# Side-chain changes in an antibody Fv against a DUF4168 protein

The target was a DUF4168 domain-containing protein from Asticcacaulis.

Target sequence: MNRLKTLALNAVALCALAGAADAQTPVVPLTALEATQCRAIAETLRDREYEQMSSLITRIERSPNLSVEALNAVQKQISTNETSIKTLEGHADRFAFAAQPNDTLKALVVKQDTEALKLKLSDCLERVPPVVPSKPAMAKN

Starting Fv, numbered sequentially along each chain: VH: QVQLQESGPGLVKPSETLSLTCAVSGYSISGGYTWGWIRQPPGKGLEWIGSIYGERVTRYNPSLKSRVTISVDTSKNQFSLKLSSVTAADTAVYYCAGRKLDDPSIENWGQGTLVTVSS VL: QSVLTQPPSVSAAPGQKVTISCSGSSSNIGDGYVSWYQQLPGTAPKKLIYDNNKRASGIPDRFSGSKSGTSATLGITGLQTGDEADYYCGTFDSSGLLVFGGGTKLEIK

Folding the sequences together gives this model.
């Protein structure tokens, strides 16, 4: 499903991240299978960010004499990759409360393209309610 | 001027973990260098152990990969080596090393520290 | 065994010249850049040559490097007793792994 999420975070009672007694969109809890899929998606996207970053570093390590401008642009991209990885690890942790290891499901997720997985992750995150800051509950280690 | 200094125990028992730290001075460890470890058994040649860029991008010598971890502590401006399950064959002078991301050579070397693996 | 092959030793008299070879493959020297390191007795190695043929800062021009195909050569002219050292070639292979030669001991008679 391809839609703009206007979690809208707006002043109308349509969407709620405000802490007041306003009506909020009901949040349907993820099932264990859905949490497993959502975690696999976040981890797959994280791994793709890592591979992009690692590949870029390998190319540059063998390419001497880059201009200062080119080197700065590459270092900025690497920094963006690192930030994305940290964000995706945080998303994966939000699903750990119920996610279980599932190699068959993981194998299906890793075959999907990156843009499709990003849309699915967005849907996953809309179904996990905002919570007070706390450590995520652990699924089985 | 980037300067590197190894530290750690000079004697390690077989089967234990060799653990070394390299203090980086004169440059931020996050400043775009790749940091690494190279060792030299007494009377022998140089052997690359591995490297790290940033906090996550590691490369390890395939012959050592199952036993090696290299990590960075940005708050202390240090990086480290852990080599597990050591034997006498791991006795060597250990050098920490640094290079710029776009330099395919090792610009900076520590002075080296001898680690002996013996009962 | 070393991935890159160097002669174990070379020797020459002061004032003479010497070359040290380094042989590799298409996936390391052939498509990569060669560096050379000097290790004086009892010290850490230091960068001597990089990018196949460029001298590191402070290295006199009697040190030279070249690369042809899958081989590299370090040349040293006007030999001085202070040049007595071990010399290593190195390169990053196509997978980003650093590989060294076995080292060459230069003896000055």
């Amino acid at each position: 499903m391809n839609r703009l999420k206007t979690l809208a975070l707006n002043a109308v009672a349509l969407c709620a991240l405000a802490g007041a007694a306003d009506a909020q969109t009901p949040v349907v809890p993820l099932t264990a299978l859905e949490a497993t899929q959502c975690r696999a998606i976040a981890e797959t996207l994280r791994d793709r960010e890592y591979e992009q970053m690692s590949s870029l570093i390998t190319r540059i390590e063998r390419s001497p004499n880059l201009s200062v401008e080119a080197l700065n642009a590459v270092q900025k991209q690497i920094s963006t990759n690192e930030t994305s990885i940290k964000t995706l690890e945080g998303h994966a942790d939000r699903f750990a409360f119920a996610a279980q290891p599932n190699d068959t499901l993981k194998a299906l997720v890793v075959k999907q393209d990156t843009e499709a997985l990003k849309l699915k992750l967005s849907d996953c995150l809309e179904r996990v309610p905002p919570v007070v800051p706390s450590k995520p509950a652990m699924a089985k280690n | 001027q980037v300067q590197l200094q190894e530290s750690g125990p000079g004697l390690v028992k077989p089967s234990e973990t060799l653990s070394l730290t390299c203090a980086v001075s004169g440059y931020s460890i996050s400043g775009g260098y790749t940091w690494g470890w190279i060792r030299q058994p007494p009377g022998k040649g140089l052997e690359w152990i591995g490297s790290i860029y940033g906090e996550r991008v590691t490369r390890y010598n395939p012959s050592l990969k199952s036993r090696v971890t290299i990590s960075v502590d940005t708050s202390k401006n240090q990086f480290s080596l852990k080599l597990s399950s050591v034997t006498a064959a791991d006795t060597a002078v250990y050098y920490c090393a640094g290079r710029k991301l776009d330099d395919p050579s090792i610009e900076n070397w520590g002075q080296g520290t001898l680690v002996t693996v013996s009962s | 065994q070393s991935v890159l092959t160097q002669p174990p030793s070379v020797s020459a008299a002061p004032g003479q010249k010497v070359t040290i070879s380094c042989s590799g493959s298409s996936s390391n020297i052939g498509d990569g850049y060669v560096s050379w390191y000097q290790q004086l007795p009892g010290t850490a190695p230091k960068k001597l040559i990089y990018d196949n043929n460029k001298r590191a800062s402070g290295i006199p021009d009697r040190f030279s490097g070249s690369k042809s195909g899958t081989s590299a050569t370090l040349g040293i002219t006007g030999l001085q007793t202070g040049d007595e050292a071990d010399y290593y070639c190195g390169t990053f292979d196509s997978s980003g792994l650093l590989v060294f030669g076995g080292g060459t001991k230069l003896e000055i008679k």

All structures and binding effects described here were predicted by computation rather than measured.

## 1. Heavy-chain V57L and L101I, light-chain D51Q

Heavy-chain V57L and L101I with light-chain D51Q scored level with the starting design and were not kept. Heavy-chain L57 retained the valine's contacts with target M53, S54 and I57 and added Y50, while heavy-chain I101 stayed on target I57 and I60 and added Q75. Light-chain Q51 still lay against target P64, but light-chain D31 lost its salt bridge to target R62. The gains and the loss may have cancelled.

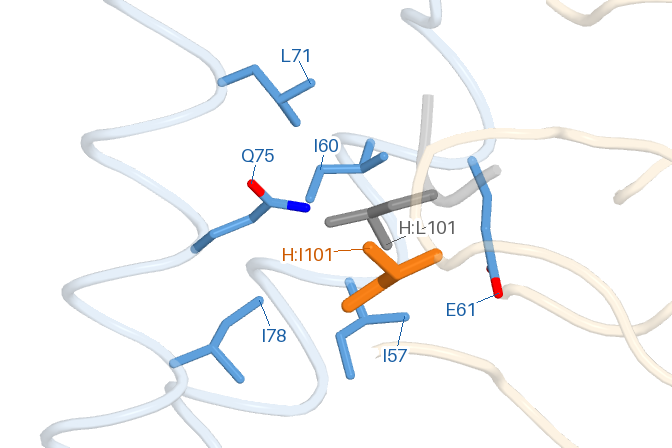
Heavy-chain L101I, with the old side chain in gray, the new one in orange, and target I57, I60, Q75 and their neighbors in blue. In every panel, a dashed line is a polar contact in that particular model; the text goes by what most predictions agree on, which may be fewer bonds.

## 2. Light-chain F92W

Light-chain F92W was disfavored by the calculation and dropped. This CDR-L3 position kept its backbone hydrogen bond to target R62, and the larger ring reached target E61. Elsewhere, light-chain D51 left target P64, and heavy-chain R56 exchanged target I85 for Y50. Making room for the indole may have shifted the fit across the interface.

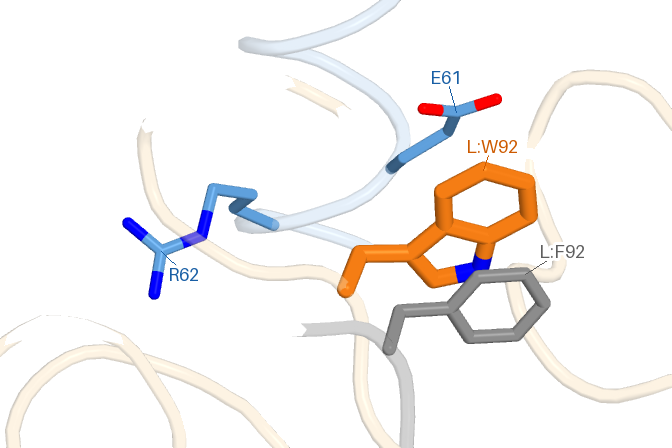
Light-chain F92W beside target E61 and R62.

## 3. Heavy-chain T58R and L101V, light-chain D31N

The mutant combining heavy-chain T58R and L101V with light-chain D31N scored far below the starting design. Originally, heavy-chain T58 had grazed target Y50, heavy-chain L101 had covered target I57 and I60, and light-chain D31 had paired with target R62. The mutant could not be placed reliably, so its contacts were unknown. A bulky arginine, a shorter hydrophobe and a lost charge were all possible causes.

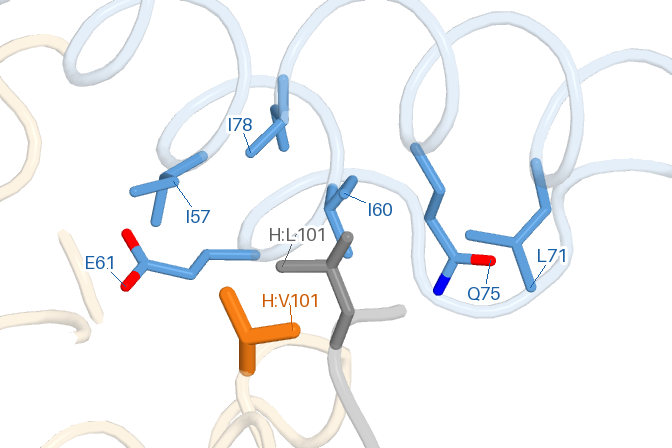
Heavy-chain L101V with target I57, I60 and surrounding residues.

## 4. Heavy-chain G32P and L101W, light-chain D31E

With heavy-chain G32P and L101W and light-chain D31E, the Fv underperformed the starting design in silico. Heavy-chain W101, in CDR-H3, kept target I60 and reached L71 and Q75, but gave up I57. Heavy-chain P32 only brushed target Q75, and light-chain E31 preserved the salt bridge to target R62. Losing target I57 or stiffening CDR-H1 with proline could have been costly, but neither was tested separately.

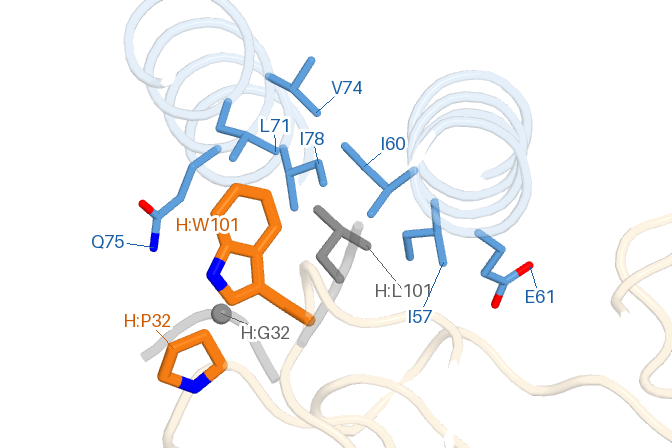
Heavy-chain L101W and G32P near target I57, I60, L71 and Q75.

## 5. Heavy-chain V57A, light-chain D31Q and S94Y

Heavy-chain V57A with light-chain D31Q and S94Y made no clear difference to the calculation, and the starting design stayed. The small alanine held target M53 but lost S54 and I57. Light-chain Q31 had a backbone hydrogen bond to target R62 in place of the salt bridge, light-chain Y94 remained peripheral, and light-chain D51 left target P64. The thinner contacts did not explain the unchanged result.

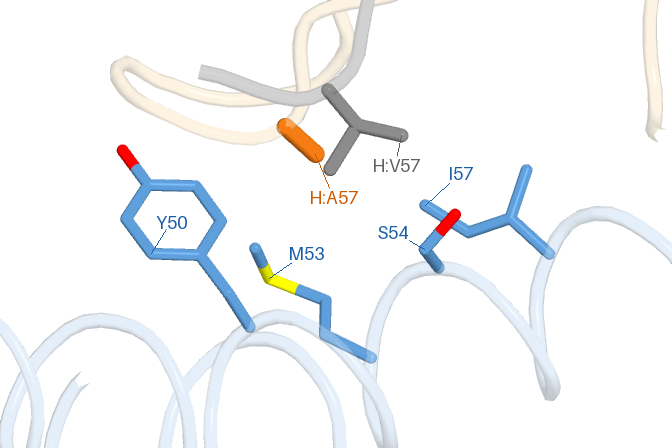
Heavy-chain V57A facing target Y50, M53, S54 and I57.

## 6. Light-chain S94Y

On its own, light-chain S94Y scored below the starting design. Serine and tyrosine alike only skimmed target T58 and R62 from CDR-L3, so the contacts offered no explanation. The same change had been tolerated in mutant 5, suggesting that its effect depended on the changes accompanying it.

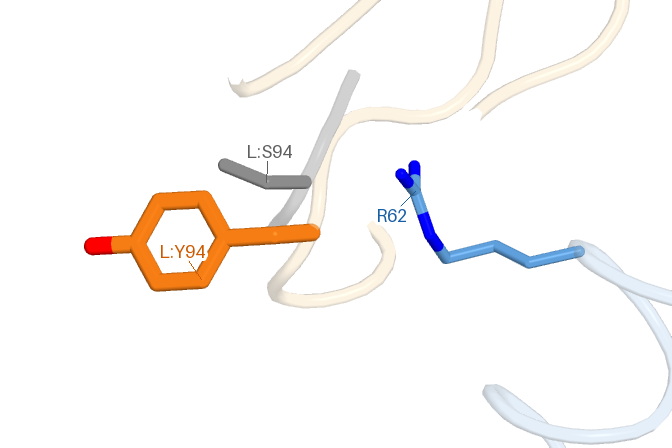
Light-chain S94Y near target R62.

## 7. Light-chain Y33L

The calculation disfavored light-chain Y33L, and the tyrosine was retained. This CDR-L1 ring had rested on target P64, whereas leucine touched both R62 and P64. However, heavy-chain P104 moved from target P64 to E61, and light-chain D51 also lost P64. Poorer enclosure of that proline may have outweighed the new contacts.

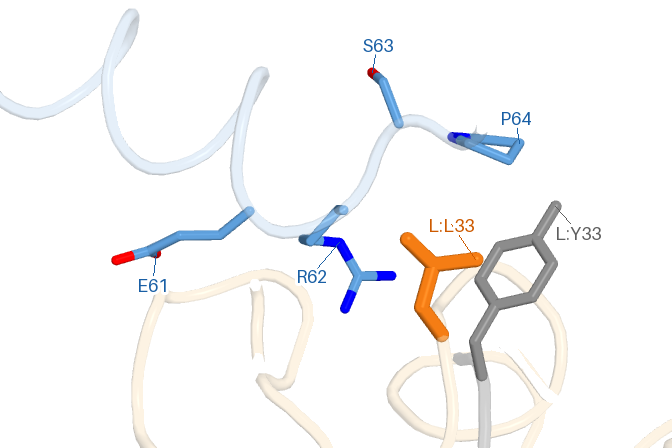
Light-chain Y33L alongside target E61, R62, S63 and P64.

## 8. Light-chain D51R

Light-chain D51R underperformed in silico and was discarded. The CDR-L2 aspartate had lain against target P64, but the mutant gave no dependable binding geometry. Arginine both reversed the charge and lengthened the side chain, and either might have been hard to accommodate beside this target loop.

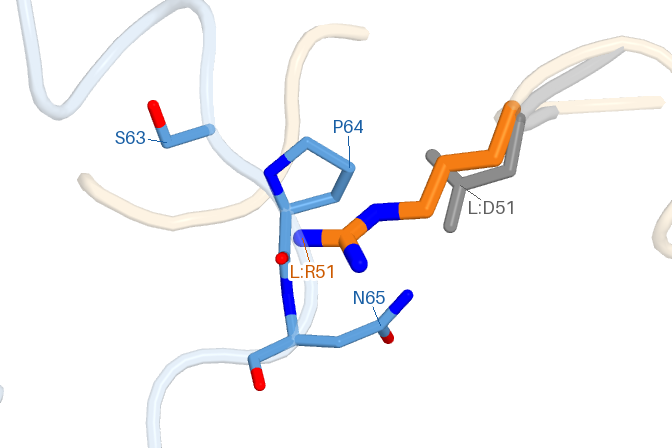
Light-chain D51R, overlaid on the earlier design's pose, with target S63, P64 and N65.

## 9. Heavy-chain G32N

Heavy-chain G32N scored below the starting design. The CDR-H1 glycine had made no consistent target contact, and the mutant's placement was uncertain, so contacts could not account for the loss. Glycine allows backbone angles that other residues resist. A role in loop shape would fit both this result and the proline in mutant 4.

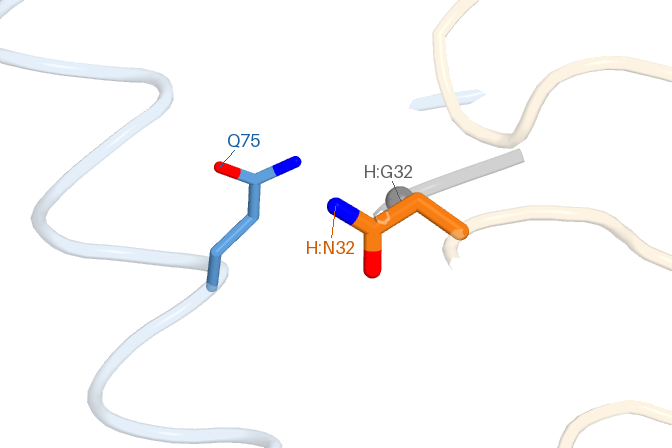
Heavy-chain G32N near target Q75.

## 10. Heavy-chain R56I

Heavy-chain R56I outperformed the starting design in silico and became the best design so far. The CDR-H2 arginine had touched target I85 and formed a salt bridge with E89. Isoleucine gave up that pairing and nestled against target Y50, E82 and I85. In addition, heavy-chain Y53 gained target M53, heavy-chain P104 gained target E61, and light-chain Y33 hydrogen-bonded to target N65. Exposed salt bridges compete with water, so covering this largely nonpolar patch was probably worth more.

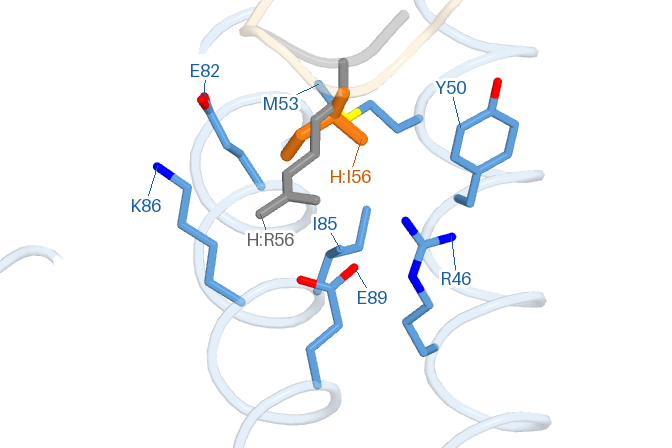
Heavy-chain R56I among target Y50, E82, I85, E89 and their neighbors.

## 11. Heavy-chain R59L and L101D, light-chain D31Y

Adding heavy-chain R59L and L101D and light-chain D31Y was strongly disfavored by the calculation, and none was kept. In the best design so far, heavy-chain R59 had hydrogen-bonded to target S54 and T58 and paired with E61, while the light-chain D31 backbone had bonded to target R62. No trustworthy complex emerged for the mutant. Leucine could not have supplied the arginine's polar bonds, and heavy-chain D101 would have put a charge against target I57 and I60, though the blame could not be apportioned.

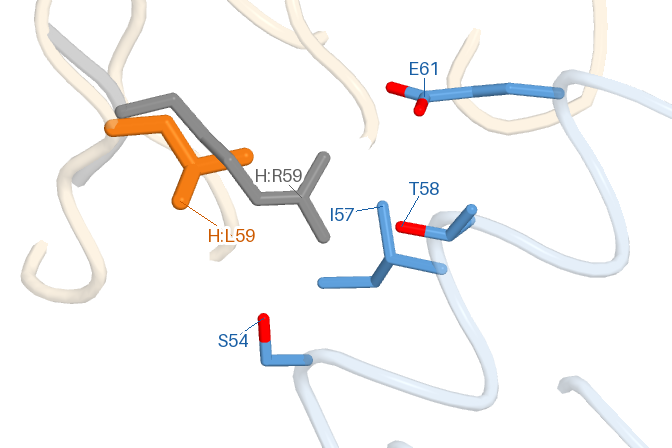
Heavy-chain R59L, overlaid on the earlier design's pose, with target S54, I57, T58 and E61.

## 12. Heavy-chain R59K

Heavy-chain R59K scored about the same as the best design so far, which remained in place. Lysine at this CDR-H2 position kept the hydrogen bond to target T58 and the salt bridge to E61, but lost the bonds to S54. A single amino group apparently did enough of the guanidinium's work.

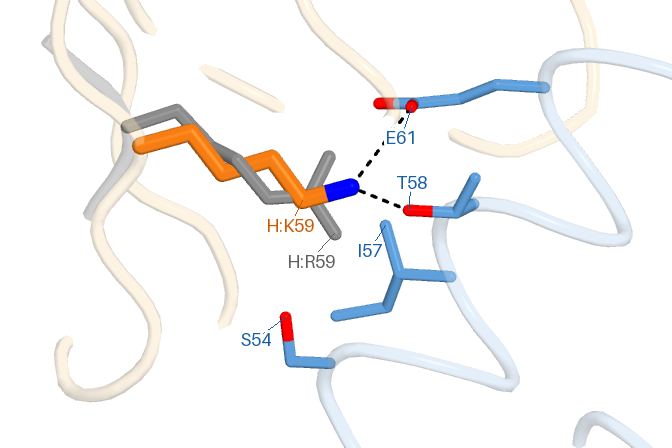
Heavy-chain R59K facing target S54, I57, T58 and E61.

## 13. Heavy-chain D102K, light-chain S27Y and F92L

Heavy-chain D102K with light-chain S27Y and F92L was neither favored nor disfavored, and was not carried forward. Despite its reversed charge, heavy-chain K102 still leaned on target L71. Light-chain Y27 stayed at the fringe of target R62, and light-chain L92 preserved both the contact with target E61 and the backbone bond to R62, which needed no aromatic ring. Heavy-chain P104 lost target E61 and light-chain Y33 lost its bond to target N65, at no evident net cost.

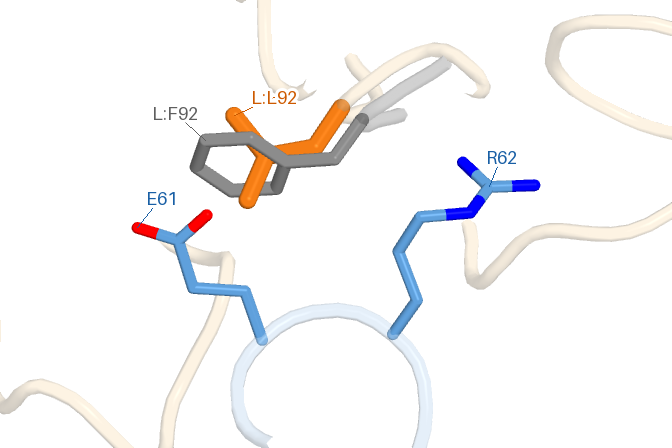
Light-chain F92L beside target E61 and R62.

## 14. Heavy-chain R59K and I106L, light-chain S94D

Together, heavy-chain R59K and I106L and light-chain S94D scored above the best design so far and were kept alongside heavy-chain R56I. Heavy-chain K59 retained only the hydrogen bond to target T58. Heavy-chain L101 gained target E61, while heavy-chain R99 and P104 lost their contacts with it, including the R99 salt bridge. Heavy-chain L106 had no regular target contact, and light-chain D94 only skimmed target T58 and R62.

These contacts did not explain the gain. Since the lysine alone had been neutral, the other changes probably contributed, perhaps through CDR-H3 shape or a negative charge near target R62.

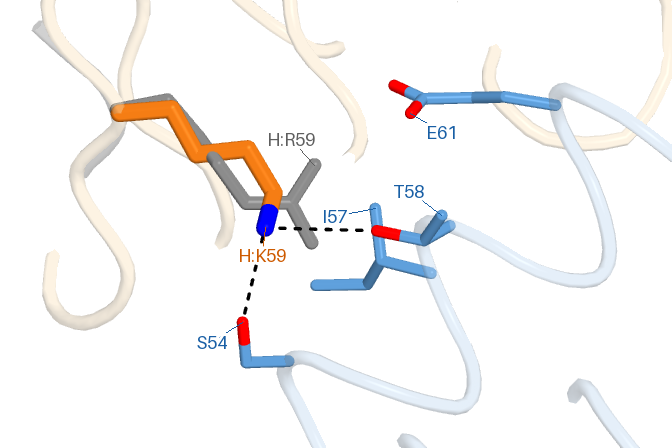
Heavy-chain R59K with target S54, I57, T58 and E61.

## 15. Heavy-chain I56K

Heavy-chain I56K underperformed the best design so far in silico, so isoleucine stayed. Lysine kept target Y50 and restored the salt bridge to E89, but lost E82 and I85. The heavy-chain T58 backbone also lost its hydrogen bond to target Y50. As with the original arginine, reaching the acid seemed a poor substitute for compact hydrophobic packing.

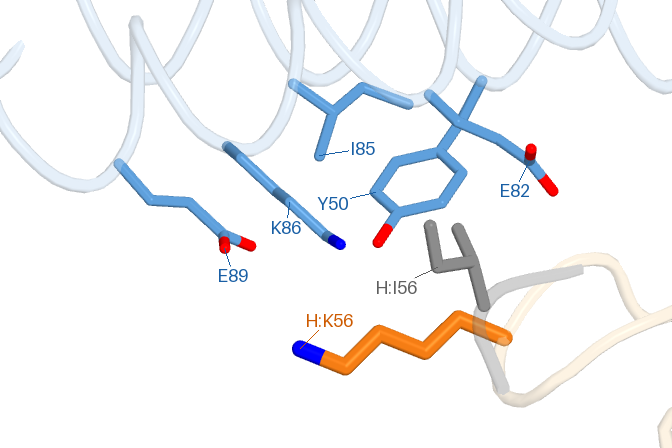
Heavy-chain I56K among target Y50, E82, I85, K86 and E89.

## 16. Heavy-chain T34S, light-chain Y33S and L98W

Heavy-chain T34S with light-chain Y33S and L98W was favored by the calculation over the best design so far, and all three were kept. Light-chain S33 still touched target R62 and P64, but lost the tyrosine's packing against S63 and its hydrogen bonds to the target backbone from S63 to N65. Heavy-chain S34, like threonine, only grazed target E61, and light-chain position 98 made no lasting target contact either way. The contacts left the gain unexplained; altered packing within the Fv was one possibility.

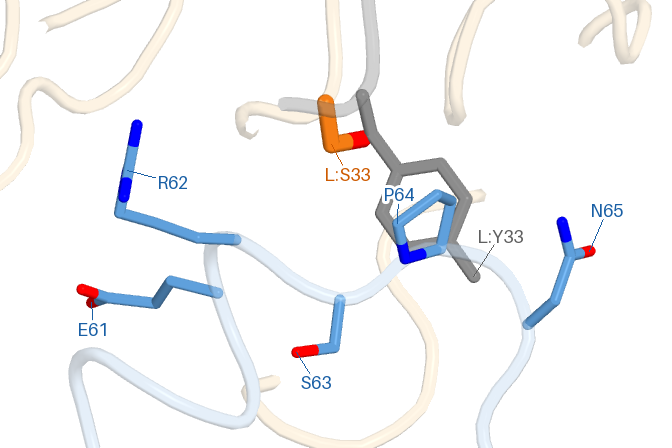
Light-chain Y33S alongside target E61, R62, S63, P64 and N65.

## The resulting design and the target's preferences

Mutant 16 was the best design overall and scored far above the start. It carried heavy-chain T34S, R56I, R59K and I106L, and light-chain Y33S, S94D and L98W.

Final sequence: VH: QVQLQESGPGLVKPSETLSLTCAVSGYSISGGYSWGWIRQPPGKGLEWIGSIYGEIVTKYNPSLKSRVTISVDTSKNQFSLKLSSVTAADTAVYYCAGRKLDDPSLENWGQGTLVTVSS VL: QSVLTQPPSVSAAPGQKVTISCSGSSSNIGDGSVSWYQQLPGTAPKKLIYDNNKRASGIPDRFSGSKSGTSATLGITGLQTGDEADYYCGTFDDSGLWVFGGGTKLEIK

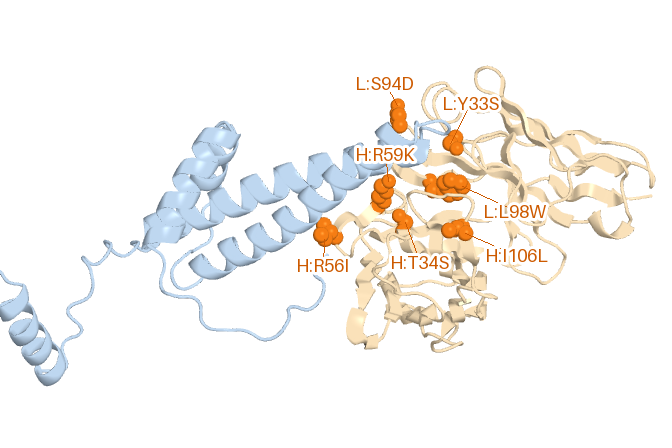
The final complex, with the target in pale blue, the Fv in pale orange and side chains that differ from the start as orange spheres.

The predictions favored hydrophobic side chains against the target's helices. The clearest case was heavy-chain I56 on target Y50, E82 and I85, where isoleucine outperformed both arginine and lysine. Heavy-chain Y53 and V57 covered target M53 and I57, and heavy-chain L101 covered target I57, I60 and E61. Leucine or isoleucine appeared to suit heavy-chain position 101, whereas valine, tryptophan and aspartate occurred only in disfavored combinations. Beside this patch, heavy-chain position 59 accepted lysine or arginine as a positively charged partner for target T58 and E61.

The light chain held target R62 through backbone hydrogen bonds from light-chain N28, F92 and D93, and met target P64 with light-chain S33 and D51. Added bulk around this region, as in light-chain F92W, S94Y and D51R, was disfavored when tested alone. Light-chain position 33 followed no simple size rule, since leucine underperformed while serine belonged to a favored combination. Overall, the predictions favored keeping heavy-chain G32, covering the nonpolar helical surface with medium-sized hydrophobes rather than charges, and leaving the light-chain contacts uncrowded.